# Reading a Nanobody Interface Through Its Mutations

The starting design is a 115-residue nanobody (VHH) modelled against a minimal CRISPR polymerase domain-containing protein from the Terrabacteria group. Every structure and binding outcome here is a computational prediction rather than a measurement.

Target sequence: MKKMYAFFDGDNIGSTIEILLTEGQIEKASNLSKNIQIALTEIEGFLKSKKGIEIIILGGDDILISYSSLEKEEALLEDVKSRFLKRTGNTMSCGVSENLSEAIWNLHLAKLYGKNMIKGIK

Starting nanobody: QVQLQESGGGLVQAGGSLRLSCAVSGITLGKAKMYWYRQAPGKQRELVAIILRGMSIFYADSAKGRFTISRDNTKNTVYLQMDNLKPEDTAVYYCNAAYDGLFYWGQGTQVTVSS

The predicted pose of the binder on its target:
Amino acid sequence: MKKMYAFFDGDNIGSTIEILLTEGQIEKASNLSKNIQIALTEIEGFLKSKKGIEIIILGGDDILISYSSLEKEEALLEDVKSRFLKRTGNTMSCGVSENLSEAIWNLHLAKLYGKNMIKGIK
Amino acid sequence: QVQLQESGGGLVQAGGSLRLSCAVSGITLGKAKMYWYRQAPGKQRELVAIILRGMSIFYADSAKGRFTISRDNTKNTVYLQMDNLKPEDTAVYYCNAAYDGLFYWGQGTQVTVSS
């Protein structure tokens, strides 16, 4: 049975918060931080409702999961991105592979290729 | 310009310890996601440890319980403390940073563990 990894990373989260703080918009920065936490809680519930998903990292703007097989793999991974976007206003990028190092590399490629995409799905 | 400079590698007897450092310039370390990788002769590069901006840490199975990743934001430096070293830990160790949609590699530092 082939184990897959999907590593998600929020796009532009650090720079968005930095800009808000620099402009004196402390309440907006705080609200974004709260919405990120809410988004991760909602995503956790969604992922736990699915059979065969292990959540390895869930914190900050990072999510790492593993799974052996998923019905509609791409649609599920896009749902994670959509839930994060709806709550935070920021997109996520994702890297997928059966090898964790390659999943991380694919995440880097997603960032290089314009963000807001999944790399490594066949 | 972002630069990563690893140091602290060398020759050590099995059971010994080494502390690797990755000095980072050109970016604020606290905003980067930092990784340690290694590559043994004839093998593919493999992940060793991750430290994320939110202080989440992950260790590969080969490192768990023996290696400790940490960061010192005042020195803009990431560390890998390696204890109870084994001959199979022999490899070139690389520091990797992900920042603002780009990633950066250091040149690597050789770790050799003799039996």
């Amino acid at each position: 049975m082939k184990k897959m990894y999907a590593f998600f990373d929020g796009d532009n989260i650090g720079s968005t918060i930095e800009i808000l703080l620099t402009e004196g918009q402390i309440e907006k920065a705080s609200n974004l931080s709260k919405n990120i936490q809410i988004a991760l809680t909602e995503i956790e519930g969604f992922l736990k409702s699915k059979k065969g998903i292990e959540i390895i990292i869930l914190g900050g703007d990072d999510i790492l999961i593993s799974y052996s097989s998923l019905e509609k793999e791409e649609a599920l991974l896009e749902d994670v991105k959509s839930r994060f976007l709806k709550r935070t206003g920021n997109t996520m990028s994702c890297g997928v592979s059966e090898n964790l190092s390659e999943a991380i590399w694919n995440l880097h490629l997603a960032k290089l290729y314009g963000k807001n995409m999944i790399k490594g799905i066949k | 310009q972002v630069q990563l400079q690893e140091s602290g590698g060398g020759l050590v007897q099995a059971g010994g310890s080494l502390r690797l450092s990755c000095a980072v310039s050109g970016i604020t370390l606290g905003k980067a996601k930092m990784y340690w990788y290694r590559q043994a002769p004839g093998k593919q590069r493999e992940l060793v440890a991750i430290i994320l901006r939110g202080m989440s840490i992950f260790y590969a199975d080969s490192a768990k319980g023996r290696f400790t990743i940490s960061r010192d934001n005042t020195k803009n430096t990431v560390y890998l403390q390696m204890d109870n070293l084994k001959p199979e830990d022999t490899a070139v160790y690389y520091c990797n940073a992900a920042y603002d949609g780009l990633f950066y590699w250091g040149q690597g530092t050789q770790v050799t563990v003799s039996s």

Numbering runs sequentially along each chain, without an antibody scheme.

The binder presents basic side chains to acidic ones on the target. In CDR1, Lys31 forms a salt bridge with target Glu18, and Lys33 with target Asp9, Asp61 and Asp62. In CDR2, Arg53 also pairs with target Asp61.

Elsewhere, binder Tyr35 rests on target Ile104, binder Leu52 on target Ile57 and Asp62, and binder Phe58 on target Ile56 and Leu100. Framework Leu47 lies against target Leu100 and Ile104, with a backbone hydrogen bond to target Ser101. In CDR3, Phe103 meets target Trp105 and His108.

Each candidate mutates the best binder so far, called the parent sequence, and is compared with it.

## 1. p.Phe58Gly and p.Asn96Tyr

The binder bearing p.Phe58Gly and p.Asn96Tyr is predicted to underperform the parent sequence. Glycine removes the CDR2 ring that covers target Ile56 and Leu100, while tyrosine enlarges a framework position that had no stable target contact. The candidate cannot be placed reliably, so lost packing is only a plausible cause.

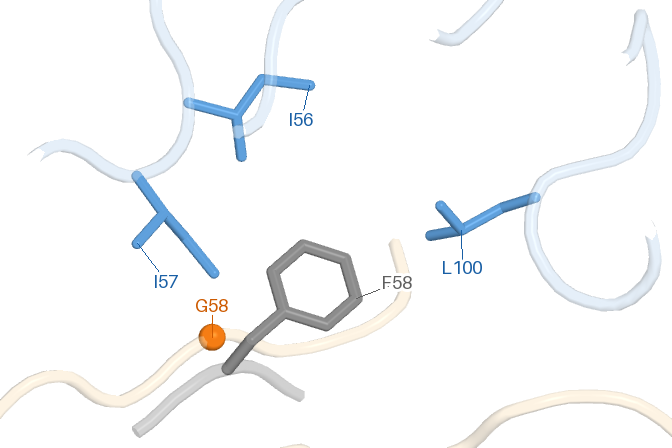
Binder mutation p.Phe58Gly beside target Ile56, Ile57 and Leu100, with the old side chain gray, the new one orange and target residues blue. The close-ups each come from a single predicted structure, whose polar contacts are dashed; the discussion ignores those that don't recur across predictions.

## 2. p.Ala32Leu

After p.Ala32Leu, the binder is predicted to hold the target far more tightly, and it becomes the parent sequence. Neither side chain at this CDR1 position engages the target consistently. The change appears in CDR3, where Asp100 gains a salt bridge with target Lys111 and a hydrogen bond to the backbone of target Asn12, while approaching the like-charged target Asp11. Leucine may therefore act indirectly, by influencing how the loops sit.

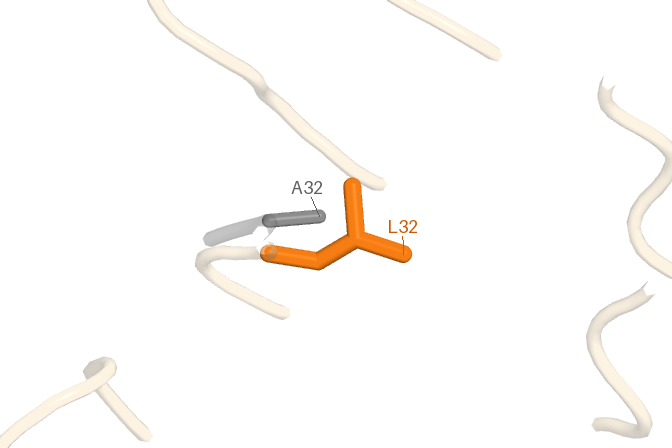
Binder mutation p.Ala32Leu, with no target residue near enough to draw.

## 3. p.Phe58Tyr and p.Leu102Asn

The sequence containing p.Phe58Tyr and p.Leu102Asn binds with about the same predicted tightness, so the parent sequence stays. Tyrosine preserves the aromatic contact with target Ile56 and Leu100, and CDR3 position 102 still only grazes target His108. Binder Asp100 loses both its bridge to target Lys111 and its unfavorable proximity to target Asp11, changes that may offset each other.

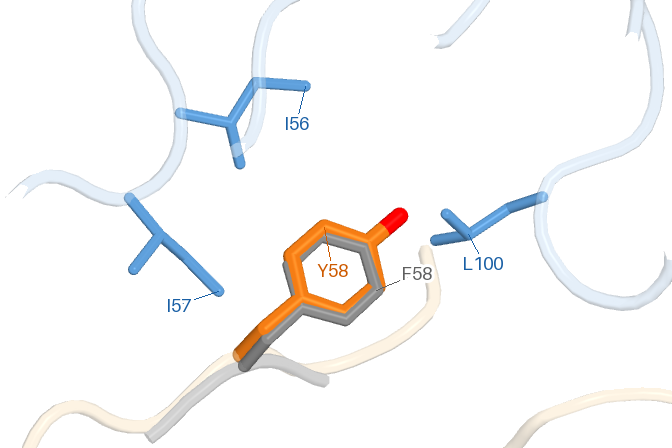
Binder mutation p.Phe58Tyr with target Ile56, Ile57 and Leu100.

## 4. p.Lys31Leu, p.Asp100Gly and p.Leu102Lys

Predicted affinity with p.Lys31Leu, p.Asp100Gly and p.Leu102Lys is severely compromised. In the parent sequence, Asp100 pairs with target Lys111 and Lys115 and bonds to the backbone of target Asn12, despite nearby target Asp9 and Asp11. Glycine keeps none of this. Binder Leu31 also gives up the bridge to target Glu18, and binder Lys102 merely brushes target His108. The lost charge pairs probably matter, although their shares cannot be separated.

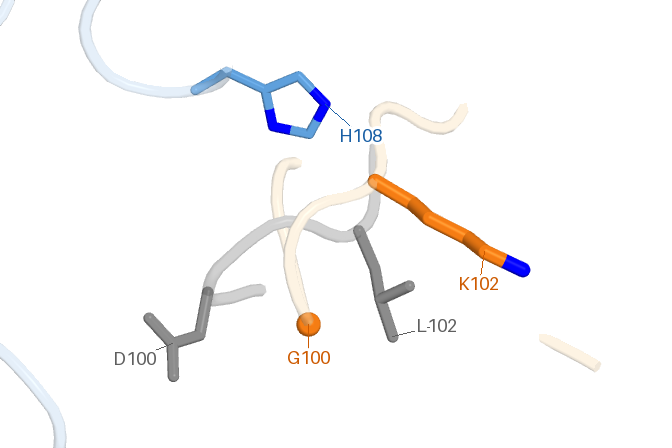
Binder mutations p.Asp100Gly and p.Leu102Lys near target His108, with the old binder laid onto the new pose.

## 5. p.Lys33Arg, p.Asp100Met and p.Leu102Val

The binder bearing p.Lys33Arg, p.Asp100Met and p.Leu102Val falls far short of the parent sequence in the prediction. No dependable binding arrangement emerges. Methionine cannot form salt bridges with the target lysines, and arginine, although still positive, may fit the target's aspartate cluster less well than lysine.

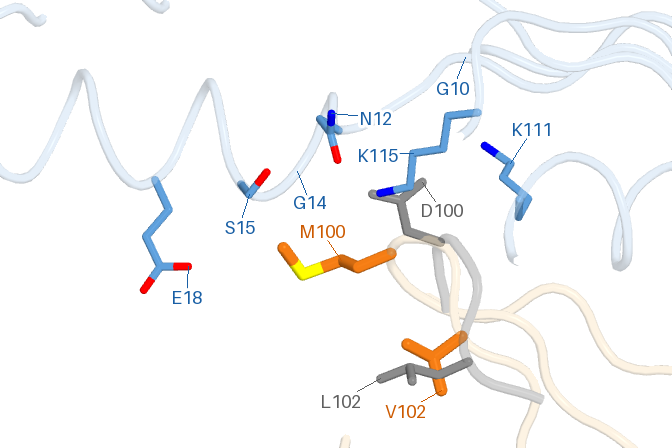
Binder mutations p.Asp100Met and p.Leu102Val among target residues including Asn12, Lys111 and Lys115.

## 6. p.Asp100Tyr

After p.Asp100Tyr, the binder is expected to hold the target far more loosely. This mutation isolates position 100, replacing a small carboxylate beside target Lys111 and Lys115 with a bulky neutral ring. The model leaves the new contacts uncertain, so charge, size or both could be responsible.

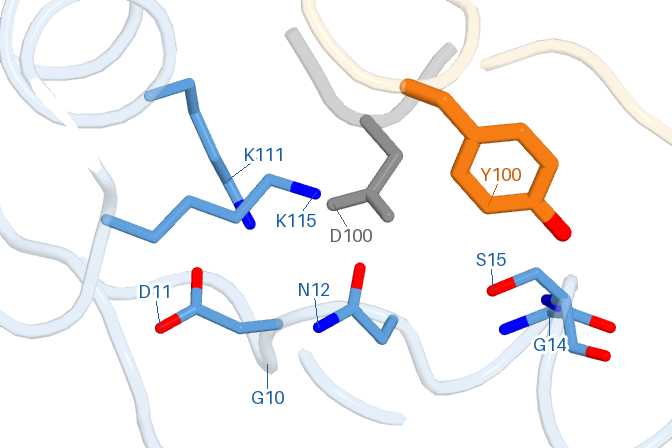
Binder mutation p.Asp100Tyr near target Asp11, Asn12, Lys111 and Lys115.

## 7. p.Ile50Val

The sequence containing p.Ile50Val is predicted to bind far more loosely. In CDR2, Ile50 lightly touches target Phe7 and Ile104, whereas valine, one carbon smaller, reaches only Ile104. Binder Asp100 also moves away from target Asp11. These small contact changes do not explain so large a loss.

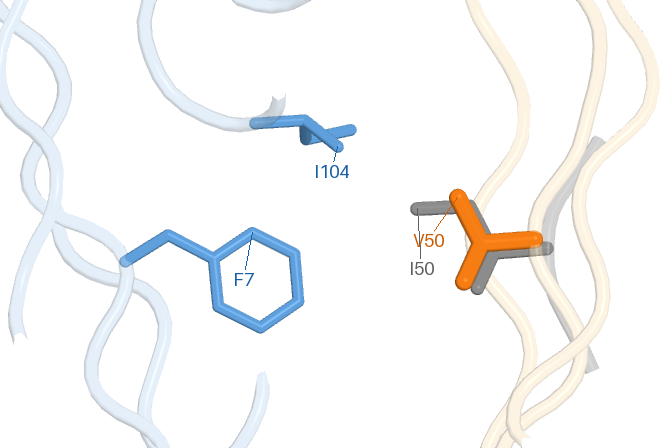
Binder mutation p.Ile50Val with target Phe7 and Ile104.

## 8. p.Asp100Gln and p.Phe103Gln

For p.Asp100Gln with p.Phe103Gln, computed affinity is compromised. Binder Gln100 loses the salt bridges and only skims target Ser15. Binder Gln103 stays against target His108 and adds a hydrogen bond to it, but no longer covers target Trp105. That new bond apparently cannot repay the combined losses.

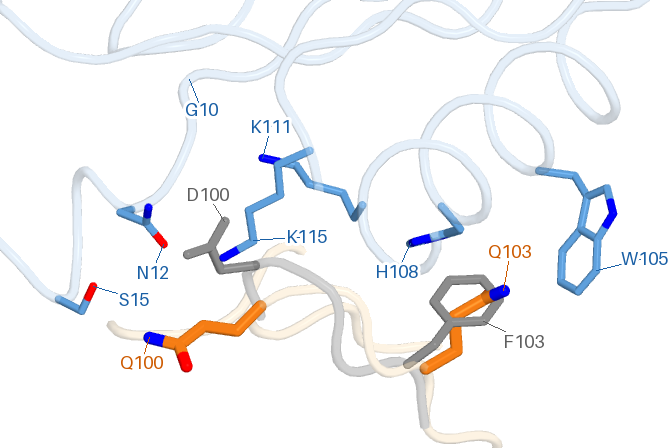
Binder mutations p.Asp100Gln and p.Phe103Gln near target Ser15, Trp105, His108, Lys111 and Lys115.

## 9. p.Asp100Asn

The binder bearing p.Asp100Asn is predicted to underperform the parent sequence by a wide margin. Asparagine has nearly the shape of aspartate but no charge. A hydrogen bond to target Lys115 replaces the salt bridges and the backbone bond to target Asn12. Because size hardly changes, this suggests that the carboxylate itself matters.

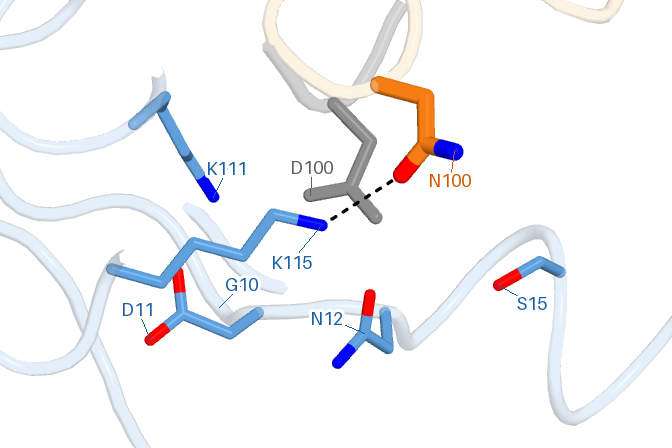
Binder mutation p.Asp100Asn near target Asn12, Lys111 and Lys115.

## 10. p.Ser56Trp, p.Asp100Asn and p.Phe103Met

After p.Ser56Trp, p.Asp100Asn and p.Phe103Met, the modelled hold on the target is much looser. In CDR2, Trp56 turns a glancing contact with target Ile57 into packing, and binder Met103 still lies against target Trp105 and His108. Binder Asn100, however, makes only faint contacts. Since that mutation is very costly alone, it could account for this result.

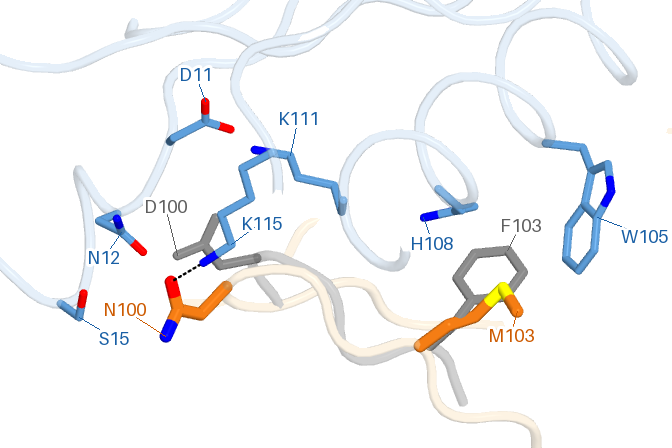
Binder mutations p.Asp100Asn and p.Phe103Met near target Asn12, Ser15, Trp105, His108 and Lys115.

## 11. p.Arg53Tyr

The sequence containing p.Arg53Tyr binds more loosely in the prediction. The salt bridge from CDR2 to target Asp61 gives way to a marginal touch. A neutral ring seems a poorer partner for this acidic loop than a flexible, positive side chain.

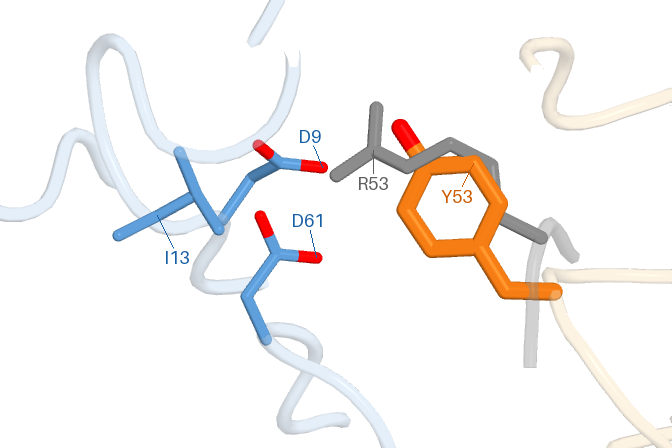
Binder mutation p.Arg53Tyr with target Asp9, Ile13 and Asp61.

## 12. p.Lys33Ser, p.Tyr35Asp and p.Leu52Phe

Expected affinity with p.Lys33Ser, p.Tyr35Asp and p.Leu52Phe is greatly compromised. Serine removes the charge facing the target's aspartates, aspartate puts a charge where tyrosine covered target Ile104, and phenylalanine adds bulk near target Ile57. Any of these could hurt, and the complex is too uncertain to tell them apart.

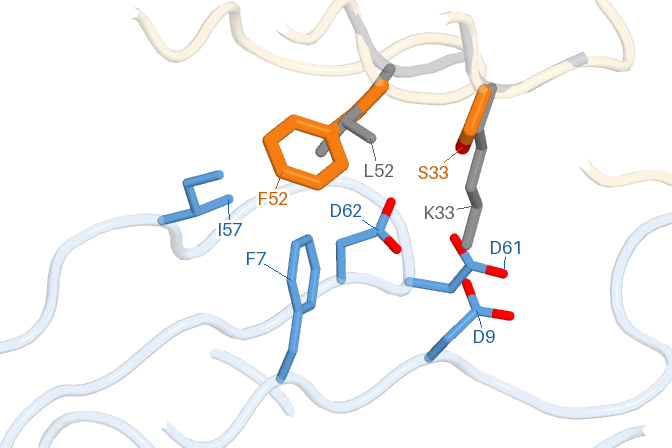
Binder mutations p.Leu52Phe and p.Lys33Ser laid onto the earlier design's pose, near target Phe7, Asp9, Ile57, Asp61 and Asp62.

## 13. p.Lys31Met and p.Leu52Glu

The binder bearing p.Lys31Met and p.Leu52Glu is computed to perform far below the parent sequence. Methionine cannot keep the salt bridge to target Glu18, and glutamate brings negative charge to where leucine met target Ile57 and Asp62. Repulsion is a reasonable guess, but there is no trustworthy pose to confirm it.

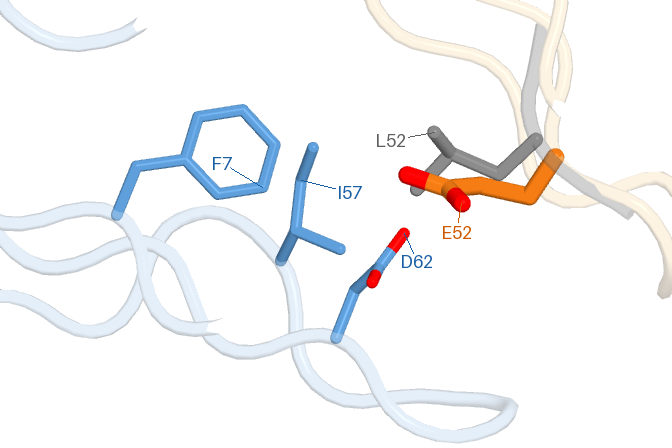
Binder mutation p.Leu52Glu with target Phe7, Ile57 and Asp62.

## 14. p.Tyr99Thr and p.Gly101Tyr

After p.Tyr99Thr and p.Gly101Tyr, the binder is predicted to hold on far more loosely. In CDR3, Thr99 trades light contacts with target Gly14, Ser15 and Glu18 for a brush with target His108, while Tyr101 rests against target Lys115 and hydrogen-bonds to it.

The effects spread. Binder Leu52 gains target Phe7 and binder Arg53 pairs with target Asp9, but binder Lys33 loses target Asp61 and binder Asp100 loses its bond to target Asn12. The new contacts may come at the price of a poorer overall fit.

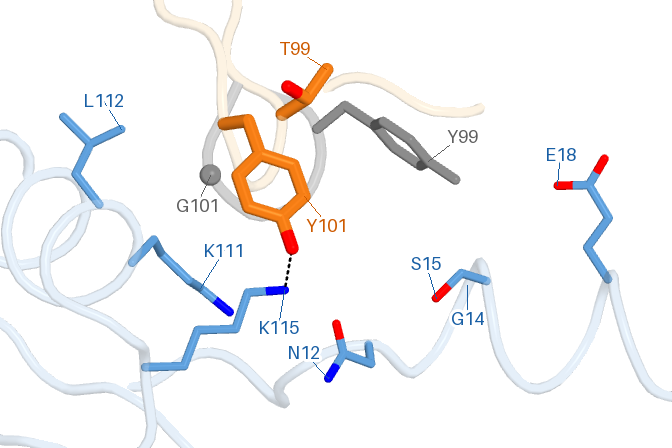
Binder mutations p.Gly101Tyr and p.Tyr99Thr near target Asn12, Ser15, Glu18, Lys111 and Lys115.

## 15. p.Lys33Arg and p.Asp100Asn

The sequence containing p.Lys33Arg and p.Asp100Asn is expected to bind much more loosely. Both positions form salt bridges in the parent sequence, and the candidate finds no convincing placement. Neutralizing binder Asp100 is already damaging, so this says little about arginine at position 33.

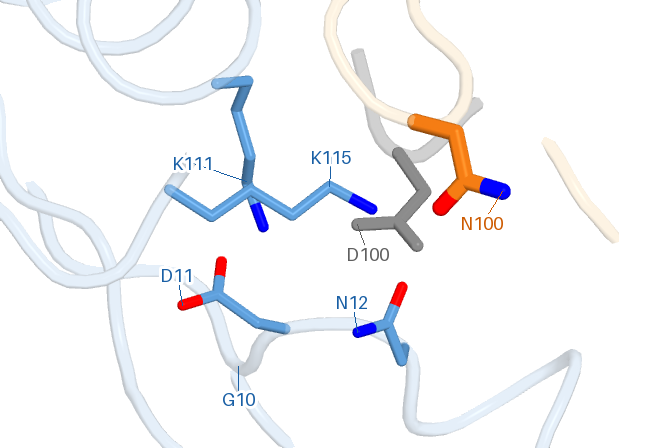
Binder mutation p.Asp100Asn with target Gly10, Asp11, Asn12, Lys111 and Lys115.

## 16. p.Gly101Ala and p.Leu102Asp

Predicted affinity with p.Gly101Ala and p.Leu102Asp is improved, and both enter the parent sequence. Where binder Gly101 only skirted the target helix, alanine settles against target Lys111. Binder Asp102 makes no lasting contact, giving up leucine's slight touch on target His108. The added methyl group may fill a small gap or stiffen CDR3, but neither mutation is tested alone.

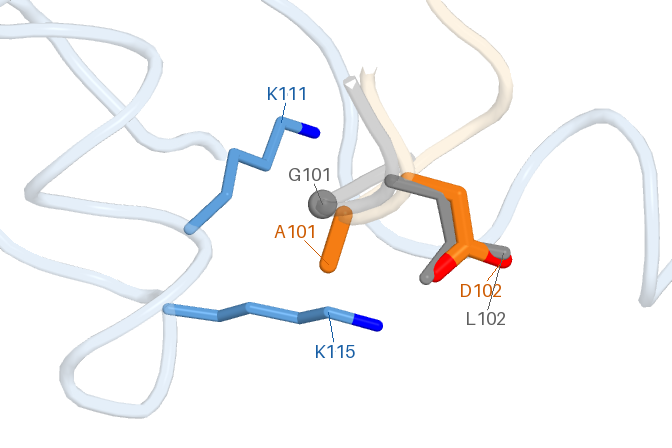
Binder mutations p.Gly101Ala and p.Leu102Asp with target Lys111 and Lys115.

## 17. p.Gly54Ser

The binder bearing p.Gly54Ser is predicted to perform like the parent sequence, which is retained. Serine gives this CDR2 position a contact with target Gly59, and binder Leu52 gains packing against target Phe7. Added contact does not necessarily bring a computed benefit.

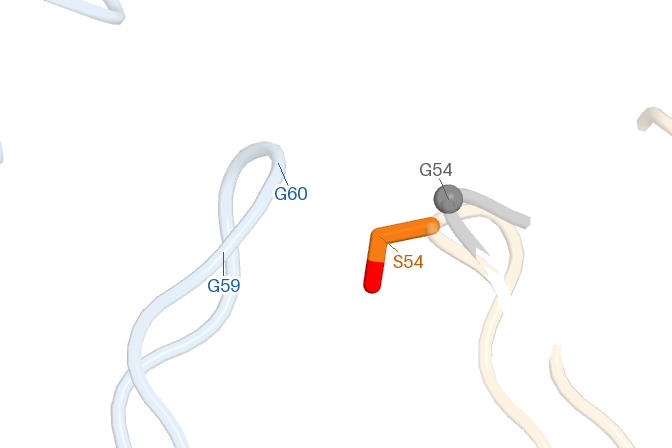
Binder mutation p.Gly54Ser with target Gly59 and Gly60.

## 18. p.Tyr35Lys

After p.Tyr35Lys, the binder is modelled as holding the target more loosely. Lysine still lies against target Ile104, so the contact survives. A flexible, charged chain probably covers this hydrophobic spot less well than a flat ring.

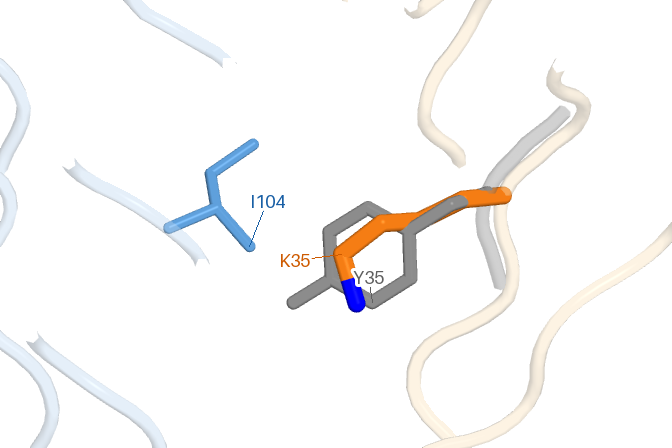
Binder mutation p.Tyr35Lys with target Ile104.

## 19. p.Leu29Val, p.Gly54Ser and p.Phe58Trp

The sequence containing p.Leu29Val, p.Gly54Ser and p.Phe58Trp is predicted to bind more tightly and replaces the parent sequence. Binder Trp58 packs against target Leu100 but no longer Ile56, binder Ser54 grazes target Gly59 and Gly60, and CDR1 position 29 remains without a stable contact.

Binder Arg53 adds bridges to target Asp9 and Asp62, and binder Leu52 gains target Phe7. Meanwhile, binder Lys33 loses its bridge to target Asp61 and its packing on target Asp62, and framework Leu47 loses its bond to target Ser101. The benefit may lie in this rearrangement, but no single mutation can take the credit.

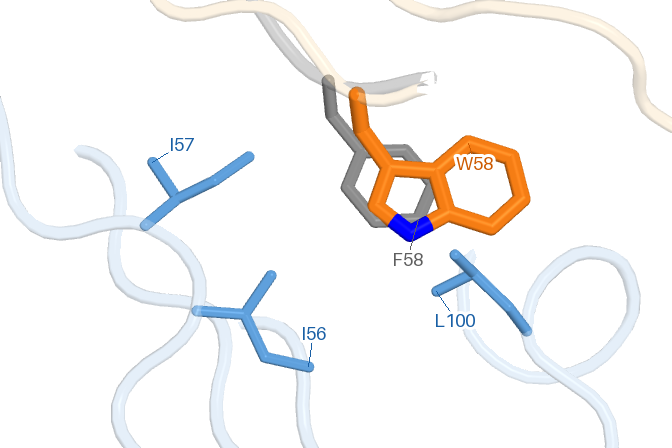
Binder mutation p.Phe58Trp with target Ile56, Ile57 and Leu100.

## The resulting design

Candidate 19 is the best overall, with a confidently modelled interface and far better predicted binding than the start. It carries p.Leu29Val, p.Ala32Leu, p.Gly54Ser, p.Phe58Trp, p.Gly101Ala and p.Leu102Asp.

Final nanobody: QVQLQESGGGLVQAGGSLRLSCAVSGITVGKLKMYWYRQAPGKQRELVAIILRSMSIWYADSAKGRFTISRDNTKNTVYLQMDNLKPEDTAVYYCNAAYDADFYWGQGTQVTVSS

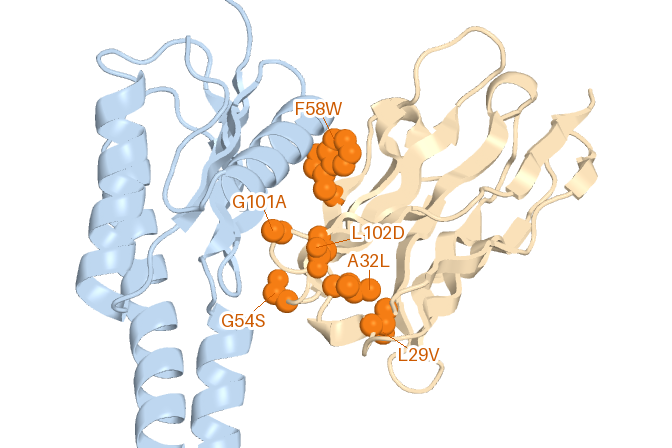
The whole final complex, with the target pale blue, the binder pale orange and side chains that differ from the start as orange spheres.

## What this target wants

The predictions favor complementary charges. Binder Lys33 and Arg53 face the cluster of target Asp9, Asp61 and Asp62, while binder Lys31 meets target Glu18. Of these, only Arg53 is tested alone. Binder Asp100, paired with target Lys115 in the final model, has the strongest support, since every candidate that replaces it fares worse.

They also favor hydrophobic cover: binder Tyr35 on target Ile104, an aromatic at binder position 58 on target Leu100, and framework Leu47 across both. The best model also keeps binder Leu52 on target Phe7 and Ile57, and binder Phe103 on target Trp105 and His108. Leucine at binder position 32 and isoleucine at 50 are preferred despite little or no direct contact, and a small alanine at 101 does well alongside Asp102.

On the binder, the predictions argue against neutralizing Asp100 or Arg53, shortening Ile50, or putting a charge at position 35. Less certainly, because these changes come only in combinations, they also disfavor glycine at 58, an acid at 52 and a bulky ring at 101.